# Nanobody variants against the phosphocarrier protein HPr

The target was the phosphocarrier protein HPr from Gammaproteobacteria.

HPr sequence: MPAREITIINKLGLHARAAAKFVGVASCYSCDIGLGRSADQTVDGKSIMAVMMLAAGQGTTLHLKTEGQDAEKAMDALVALIENRFDEGE

Starting nanobody, numbered sequentially along the chain: ELQLVESGGGLVQAGGSLTVSCAASGFTFSDYDMGWSRQAPGKERELVAYIMTDGFTVYEDTVKGRFTISRDNAKNTLYLQMNSLKPEDTAMYYCARFSERYFSPDYWGQGTQVTVSG

Structure prediction before any mutation:
């Protein structure tokens, strides 16, 4: 079951619009997706309010976990989204 | 002095509609993201609707499609239109201002009670 640390790199961080994009990608996959500030305290990565309320600014390191049939595909897609700055250009 | 004053709550039948509003003062309203949180007795306060300074909106899943958050920056007023109300929407509704630096609510009003009888 994939687990990674990933750092928020876009200038605005995990704000409402970025959180909506994260949840949009996450909801394409059937696996369980957890995102949190620590490995043992994750929130539902398919819940837009929970993701947004993590309040992760630029430079924040988060823990991302996926578990289930499509867990590796989900991990790759979410990591790619984050590394592409949530498609925000900066 | 910073103030958020909610109004418009009341008793409504299940399936009904209600609009609550929040008058803001003491800060530059148009510079802040805003939201509505609610707290039912014995439960934790939960954010149900959020609106960015540019009008982008986010909703908690159980209210999406039924609730509409909006803002009027000229009147320093935040709104929540609630349609198709259910008994589980019964709660104290709080206007919240969100801190841009910490991405978290930093001020709330006193709240307005919404009670949905079913």
């Amino acid at each position: 079951m994939p687990a990674r640390e990933i750092t928020i790199i876009n200038k605005l961080g995990l704000h409402a619009r970025a959180a909506a994009k994260f949840v949009g990608v996450a909801s394409c996959y059937s696996c369980d997706i957890g995102l949190g500030r620590s490995a043992d305290q994750t929130v539902d990565g398919k819940s837009i309010m929970a993701v947004m309320m993590l309040a992760a600014g630029q430079g924040t390191t988060l823990h991302l976990k996926t578990e289930g049939q499509d867990a590796e595909k989900a991990m790759d897609a979410l990591v790619a989204l984050i590394e592409n700055r949530f498609d925000e250009g900066e | 002095e910073l103030q958020l004053v909610e109004s418009g709550g009341g008793l409504v039948q299940a399936g009904g509609s209600l609009t609550v509003s929040c008058a803001a003062s003491g800060f530059t309203f148009s510079d802040y993201d805003m939201g509505w949180s609610r707290q039912a007795p014995g439960k934790e306060r939960e954010l149900v609707a959020y609106i960015m300074t540019d009008g982008f909106t986010v909703y908690e899943d159980t209210v999406k499609g039924r609730f509409t958050i909006s803002r009027d920056n000229a009147k320093n007023t935040l709104y929540l239109q609630m349609n198709s109300l259910k008994p589980e929407d019964t709660a104290m509704y709080y206007c919240a201002r969100f801190s841009e630096r910490y991405f978290s609510p930093d001020y709330w009003g006193q709240g307005t009670q919404v009670t949905v009888s079913g």

All structures and binding outcomes described here were predicted by computation rather than measured.

1. The first candidate carried Phe56→Leu in the nanobody's CDR2 and was predicted to bind more weakly than the starting design. Phe56 had rested against Arg17 and Ala20 on a helix of HPr, and with leucine the complex could not be modelled reliably. A flat ring may cover that patch better than a shorter, branched side chain.

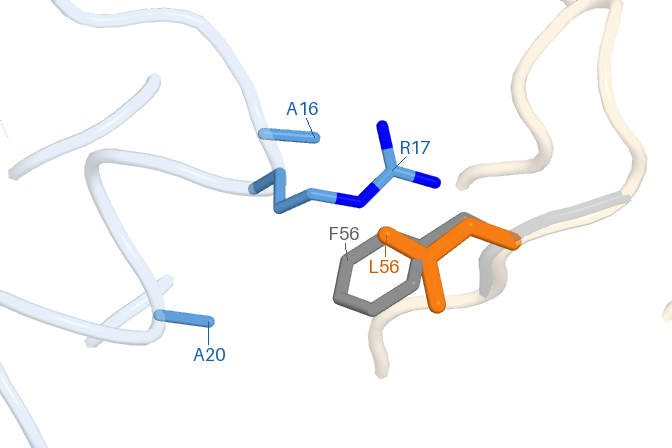
Phe56→Leu laid onto the starting pose, with the old side chain in gray, the new one in orange, and HPr Ala16, Arg17 and Ala20 in blue. Throughout, dashed lines are the polar contacts of just the one model drawn; only those that persist from model to model count as bonds in the text.

2. Phe56→Tyr, also made on the starting design, was computed to be unfavorable. Tyrosine kept the packing against HPr Arg17 and Ala20, so the contacts did not explain the loss. One possibility is that the added hydroxyl gave up some water without finding a partner.

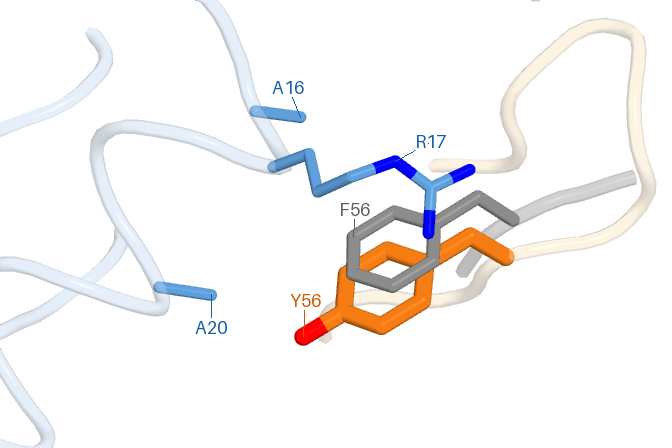
Phe56→Tyr beside HPr Ala16, Arg17 and Ala20.

3. Val58→Ala in CDR2 and Phe103→Gly in CDR3 were together predicted to be damaging. Val58 had packed against HPr Ala16, Ile48 and Met49, whereas alanine only grazed the last two. Position 103 traded its packing on HPr Ala55 for a faint contact with His15, and the pose shifted. This candidate alone could not show which edit was responsible.

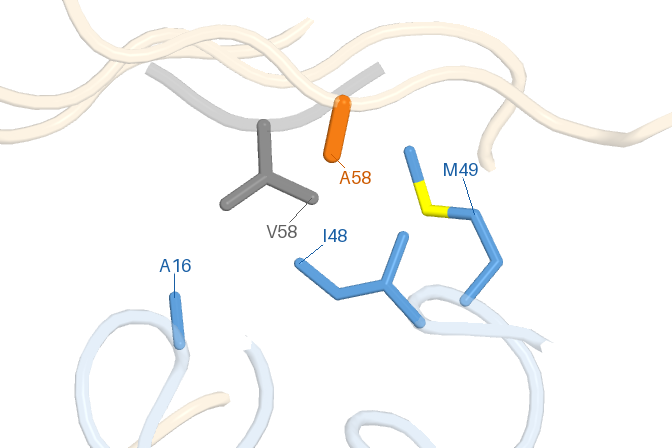
Val58→Ala facing HPr Ala16, Ile48 and Met49.

4. Phe103→Gly on its own was predicted to be advantageous, and this candidate became the current lead. Glycine merely brushed HPr Met52 and Met53, but the nanobody's Tyr102 now lay against HPr Ala55 and Gly57, and its Val58 reached HPr Met52. Removing the bulky ring probably let the neighboring tyrosine settle onto the target. The comparison also identified Val58→Ala as the costly edit in the previous pair.

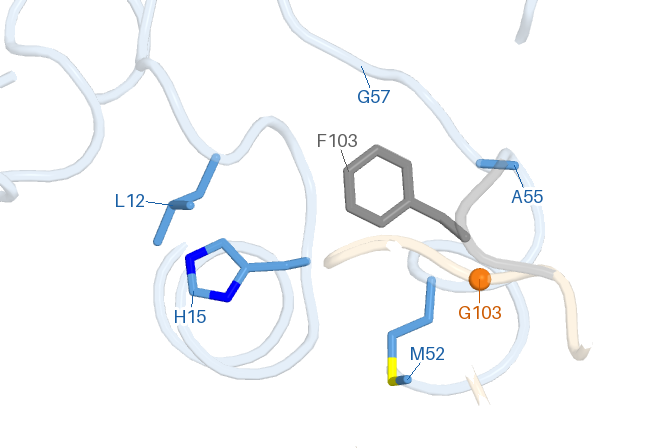
Phe103→Gly with HPr Leu12, His15, Met52, Ala55 and Gly57.

5. With Asp54→Leu in CDR2, the nanobody was predicted to bind far more weakly than the current lead. Asp54 had formed a salt bridge with HPr Arg17, and the candidate had no dependable pose. Leucine is similar in size but cannot pair with a guanidinium group, so the lost charge was the likely cause.

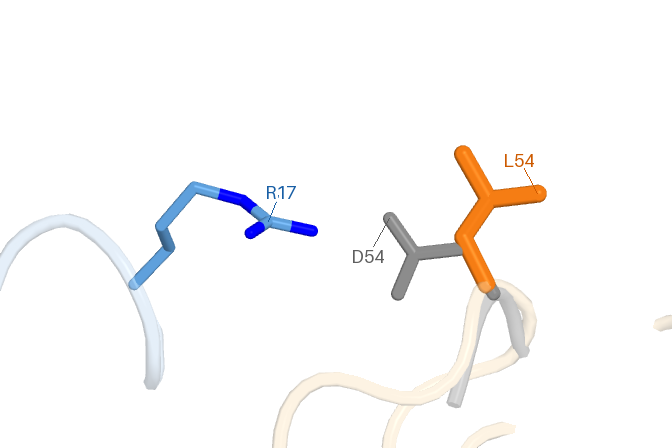
Asp54→Leu laid onto the current lead's pose, next to HPr Arg17.

6. The pair Val58→Lys and Tyr102→Leu was computed to be strongly unfavorable. Val58 had sat among HPr Ala16, Ile48, Met49 and Met52, while Tyr102 covered HPr Ala55 and Gly57. No convincing complex emerged after the edits. A charge in the hydrophobic patch or the loss of the CDR3 ring could each have done harm, and their effects were not separated.

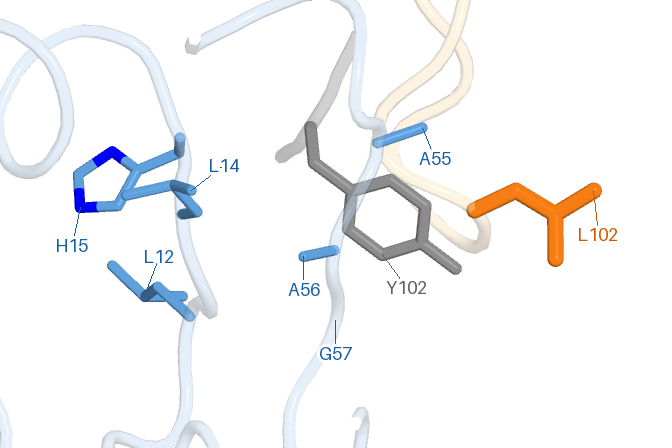
Tyr102→Leu laid onto the current lead's pose, among HPr Leu12, Leu14, His15, Ala55, Ala56 and Gly57.

7. Combining Phe56→Arg with the CDR3 edit Phe98→Gln was predicted to be severely damaging. The nanobody could no longer be placed on HPr with any certainty. The first edit replaced the ring lying on HPr Arg17 and Ala20 with a positive charge. Phe98 had made no lasting contact with the target, though it might have supported the loop from within.

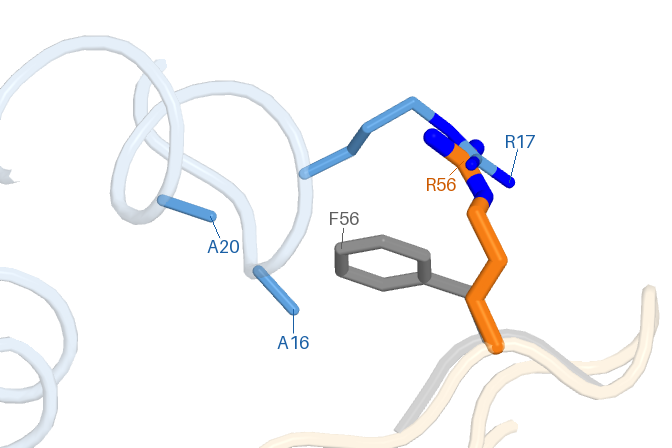
Phe56→Arg laid onto the current lead's pose, by HPr Ala16, Arg17 and Ala20.

8. Tyr50→Trp in CDR2 gave a candidate predicted to bind much more weakly. Tyr50 had packed against HPr Ala16 and Met52, spanning two helices, and the tryptophan version yielded no trustworthy pose. The larger indole probably did not fit that space.

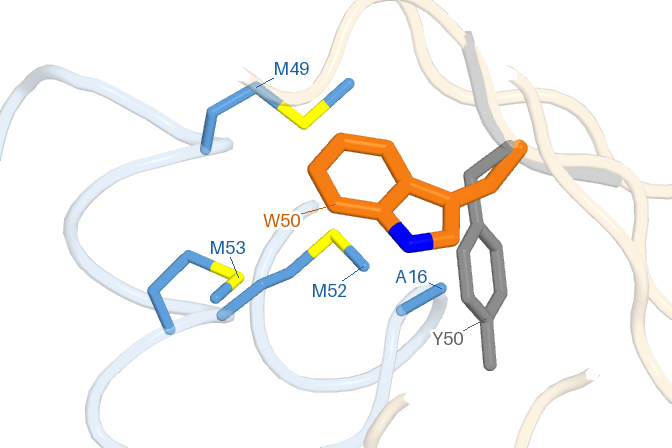
Tyr50→Trp laid onto the current lead's pose, with HPr Ala16, Met49, Met52 and Met53.

9. Phe56→Arg alone was predicted to be tolerated, about level with the current lead, which was retained. The nanobody took a different pose, in which position 56 had left HPr Arg17 and Ala20 and the arginine lay near the like-charged HPr Lys21. Those contacts did not explain the tolerance. The result did suggest that the large loss in candidate 7 came from Phe98→Gln or from the combination.

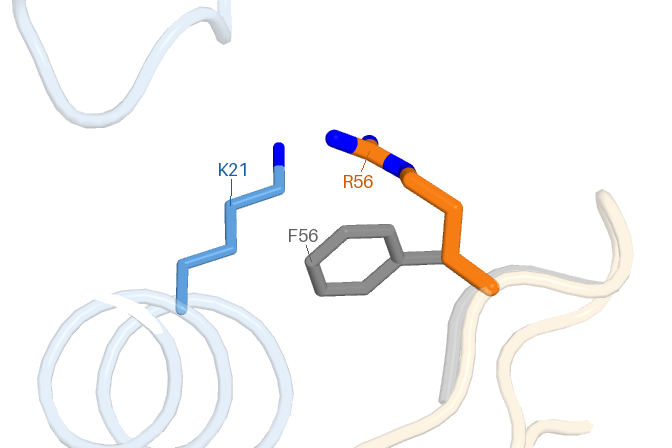
Phe56→Arg near HPr Lys21, with the current lead laid onto the new pose.

10. Glu100→Ile in CDR3 was computed to be unfavorable. Neither side chain held a steady contact with the target, but the nanobody's Val58 lost its packing on HPr Ala16. The effect was presumably indirect, perhaps through the shape of the loop.

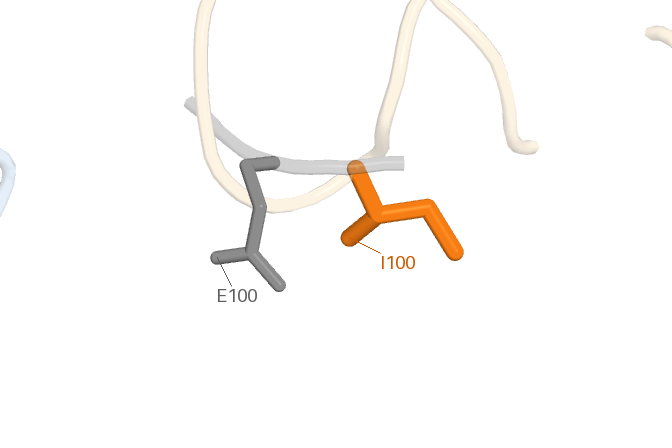
Glu100→Ile, with no HPr residue close enough to be drawn.

11. A candidate with Met52→Asp in CDR2 and Arg101→Gly in CDR3 was predicted to bind more weakly. The nanobody's Met52 had packed against HPr Ala16 and Arg17, and aspartate replaced this with a salt bridge to Arg17. Gly101 lightly touched HPr Leu12 and His15, where arginine had made no stable contact, and the nanobody's Val58 lost its packing on HPr Ala16 and Met52. The new ion pair apparently did not make up for what the two edits cost.

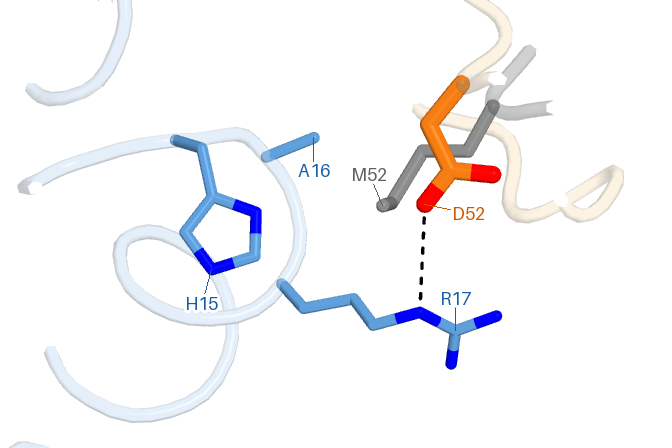
Met52→Asp in the nanobody, beside HPr His15, Ala16 and Arg17.

12. Phe56→Tyr, this time with Gly103 in place, was again predicted to be damaging. The ring stayed on HPr Arg17 but no longer packed against Ala20. Seen in two backgrounds, the loss suggested that a hydroxyl on this ring suited the site poorly.

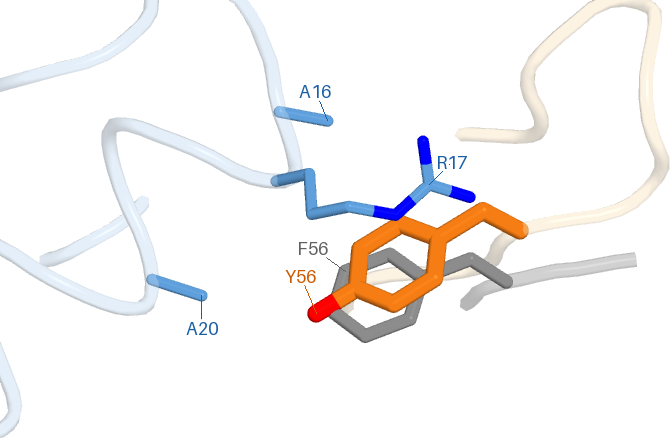
Phe56→Tyr with HPr Ala16, Arg17 and Ala20.

13. The CDR3 edit Arg101→Ile was computed to be unfavorable. Neither residue engaged the target consistently, and the nanobody's Val58 once more lost its contact with HPr Ala16. As at position 100, the added hydrophobic side chain found nothing on HPr to pack against and may have disturbed the seating of the nanobody.

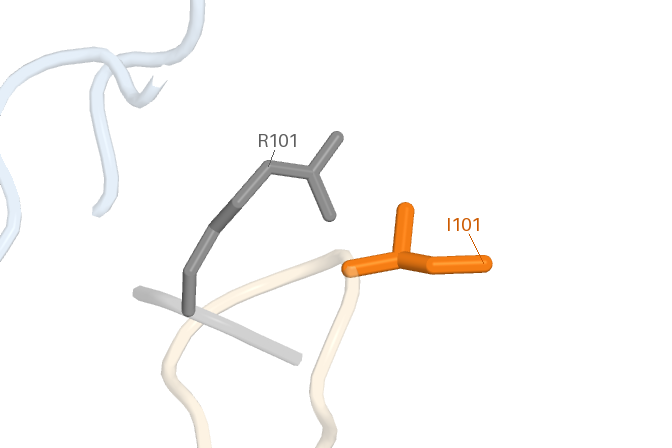
Arg101→Ile, with the current lead laid onto the new pose and no HPr residue near enough to be drawn.

14. With Ser104→Ile in CDR3, the candidate was predicted to bind more tightly and became the current lead, keeping Gly103. Isoleucine, like serine, only skimmed HPr Ala55. Elsewhere, the nanobody's Tyr102 gained packing on HPr Leu14, while its Val58 lost HPr Met52. The β-branched residue may have helped by positioning the loop that carries Tyr102.

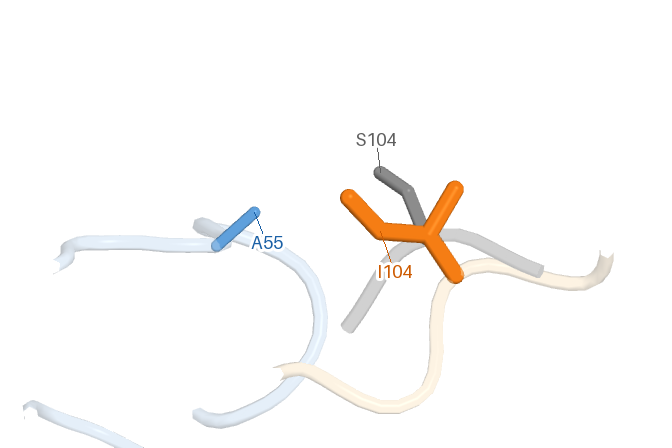
Ser104→Ile next to HPr Ala55.

15. Met52→Trp in the nanobody was predicted to be highly damaging. In the current lead this methionine lay against HPr Ala16, and with tryptophan no reliable binding mode was found. A large, rigid ring probably could not be accommodated where a flexible chain had met the helix.

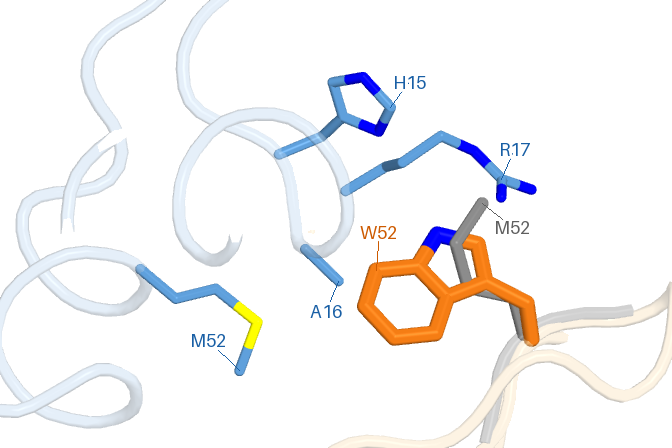
The nanobody's Met52→Trp laid onto the current lead's pose, with HPr His15, Ala16, Arg17 and Met52.

16. Thr57→Ala in CDR2 together with Arg101→Pro in CDR3 was computed to be favorable, and both edits were kept. Position 57 had no persistent target contact before or after. Arg101 had only grazed HPr Leu12 and His15 in the current lead, whereas proline packed against His15. Proline may also have stiffened the loop in a way isoleucine could not, but neither edit was tested alone, so the gain belonged to the pair.

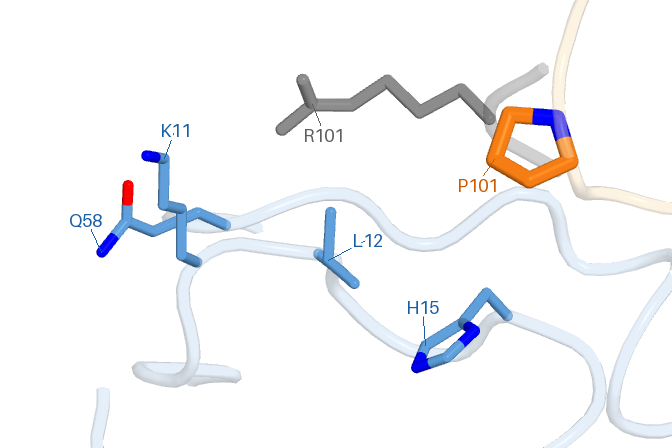
Arg101→Pro with HPr Lys11, Leu12, His15 and Gln58.

Candidate 16 was the best design overall. It carried Thr57→Ala, Arg101→Pro, Phe103→Gly and Ser104→Ile, had a confidently modelled interface, and was predicted to bind far more tightly than the starting nanobody.

Final sequence: ELQLVESGGGLVQAGGSLTVSCAASGFTFSDYDMGWSRQAPGKERELVAYIMTDGFAVYEDTVKGRFTISRDNAKNTLYLQMNSLKPEDTAMYYCARFSEPYGIPDYWGQGTQVTVSG

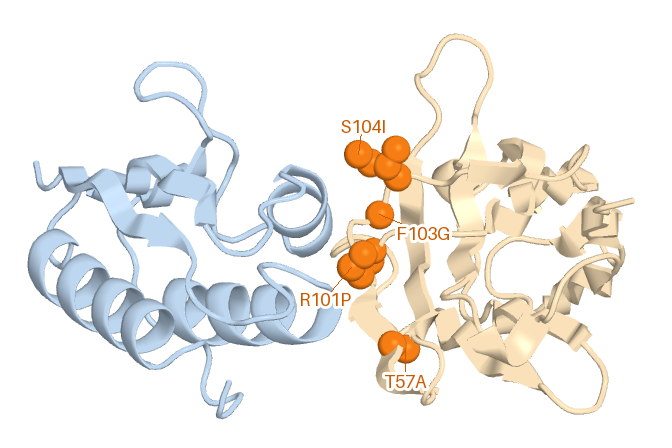
The final complex, with HPr in pale blue, the nanobody in pale orange and the side chains that differ from the start as orange spheres.

Against this target, the predictions favored a largely hydrophobic face anchored by a salt bridge from the nanobody's Asp54 to HPr Arg17. Around it they favored tyrosine at 50, flexible methionine at 52 and, in this pose, phenylalanine at 56, together covering HPr Ala16, Arg17, Ala20 and Met52. The nanobody's Val58 supplied nonpolar packing on HPr Ala16, Ile48 and Met49, with the untested framework residue Leu47 also on Met49. In CDR3 they favored glycine at 103, isoleucine at 104 and proline at 101, the last tested only alongside Ala57. In that loop, Tyr102 lay against HPr Leu14, His15 and Ala55 and formed a hydrogen bond to the backbone of HPr Leu12.

The predictions argued against losing the nanobody's acid at 54, enlarging 50 or 52 to tryptophan, shrinking Val58, placing leucine or tyrosine at 56, and placing isoleucine at 100 or 101. Lysine at 58, leucine at 102, aspartate at 52, glycine at 101 and glutamine at 98 appeared only in unfavorable pairs, so the case against each was less certain.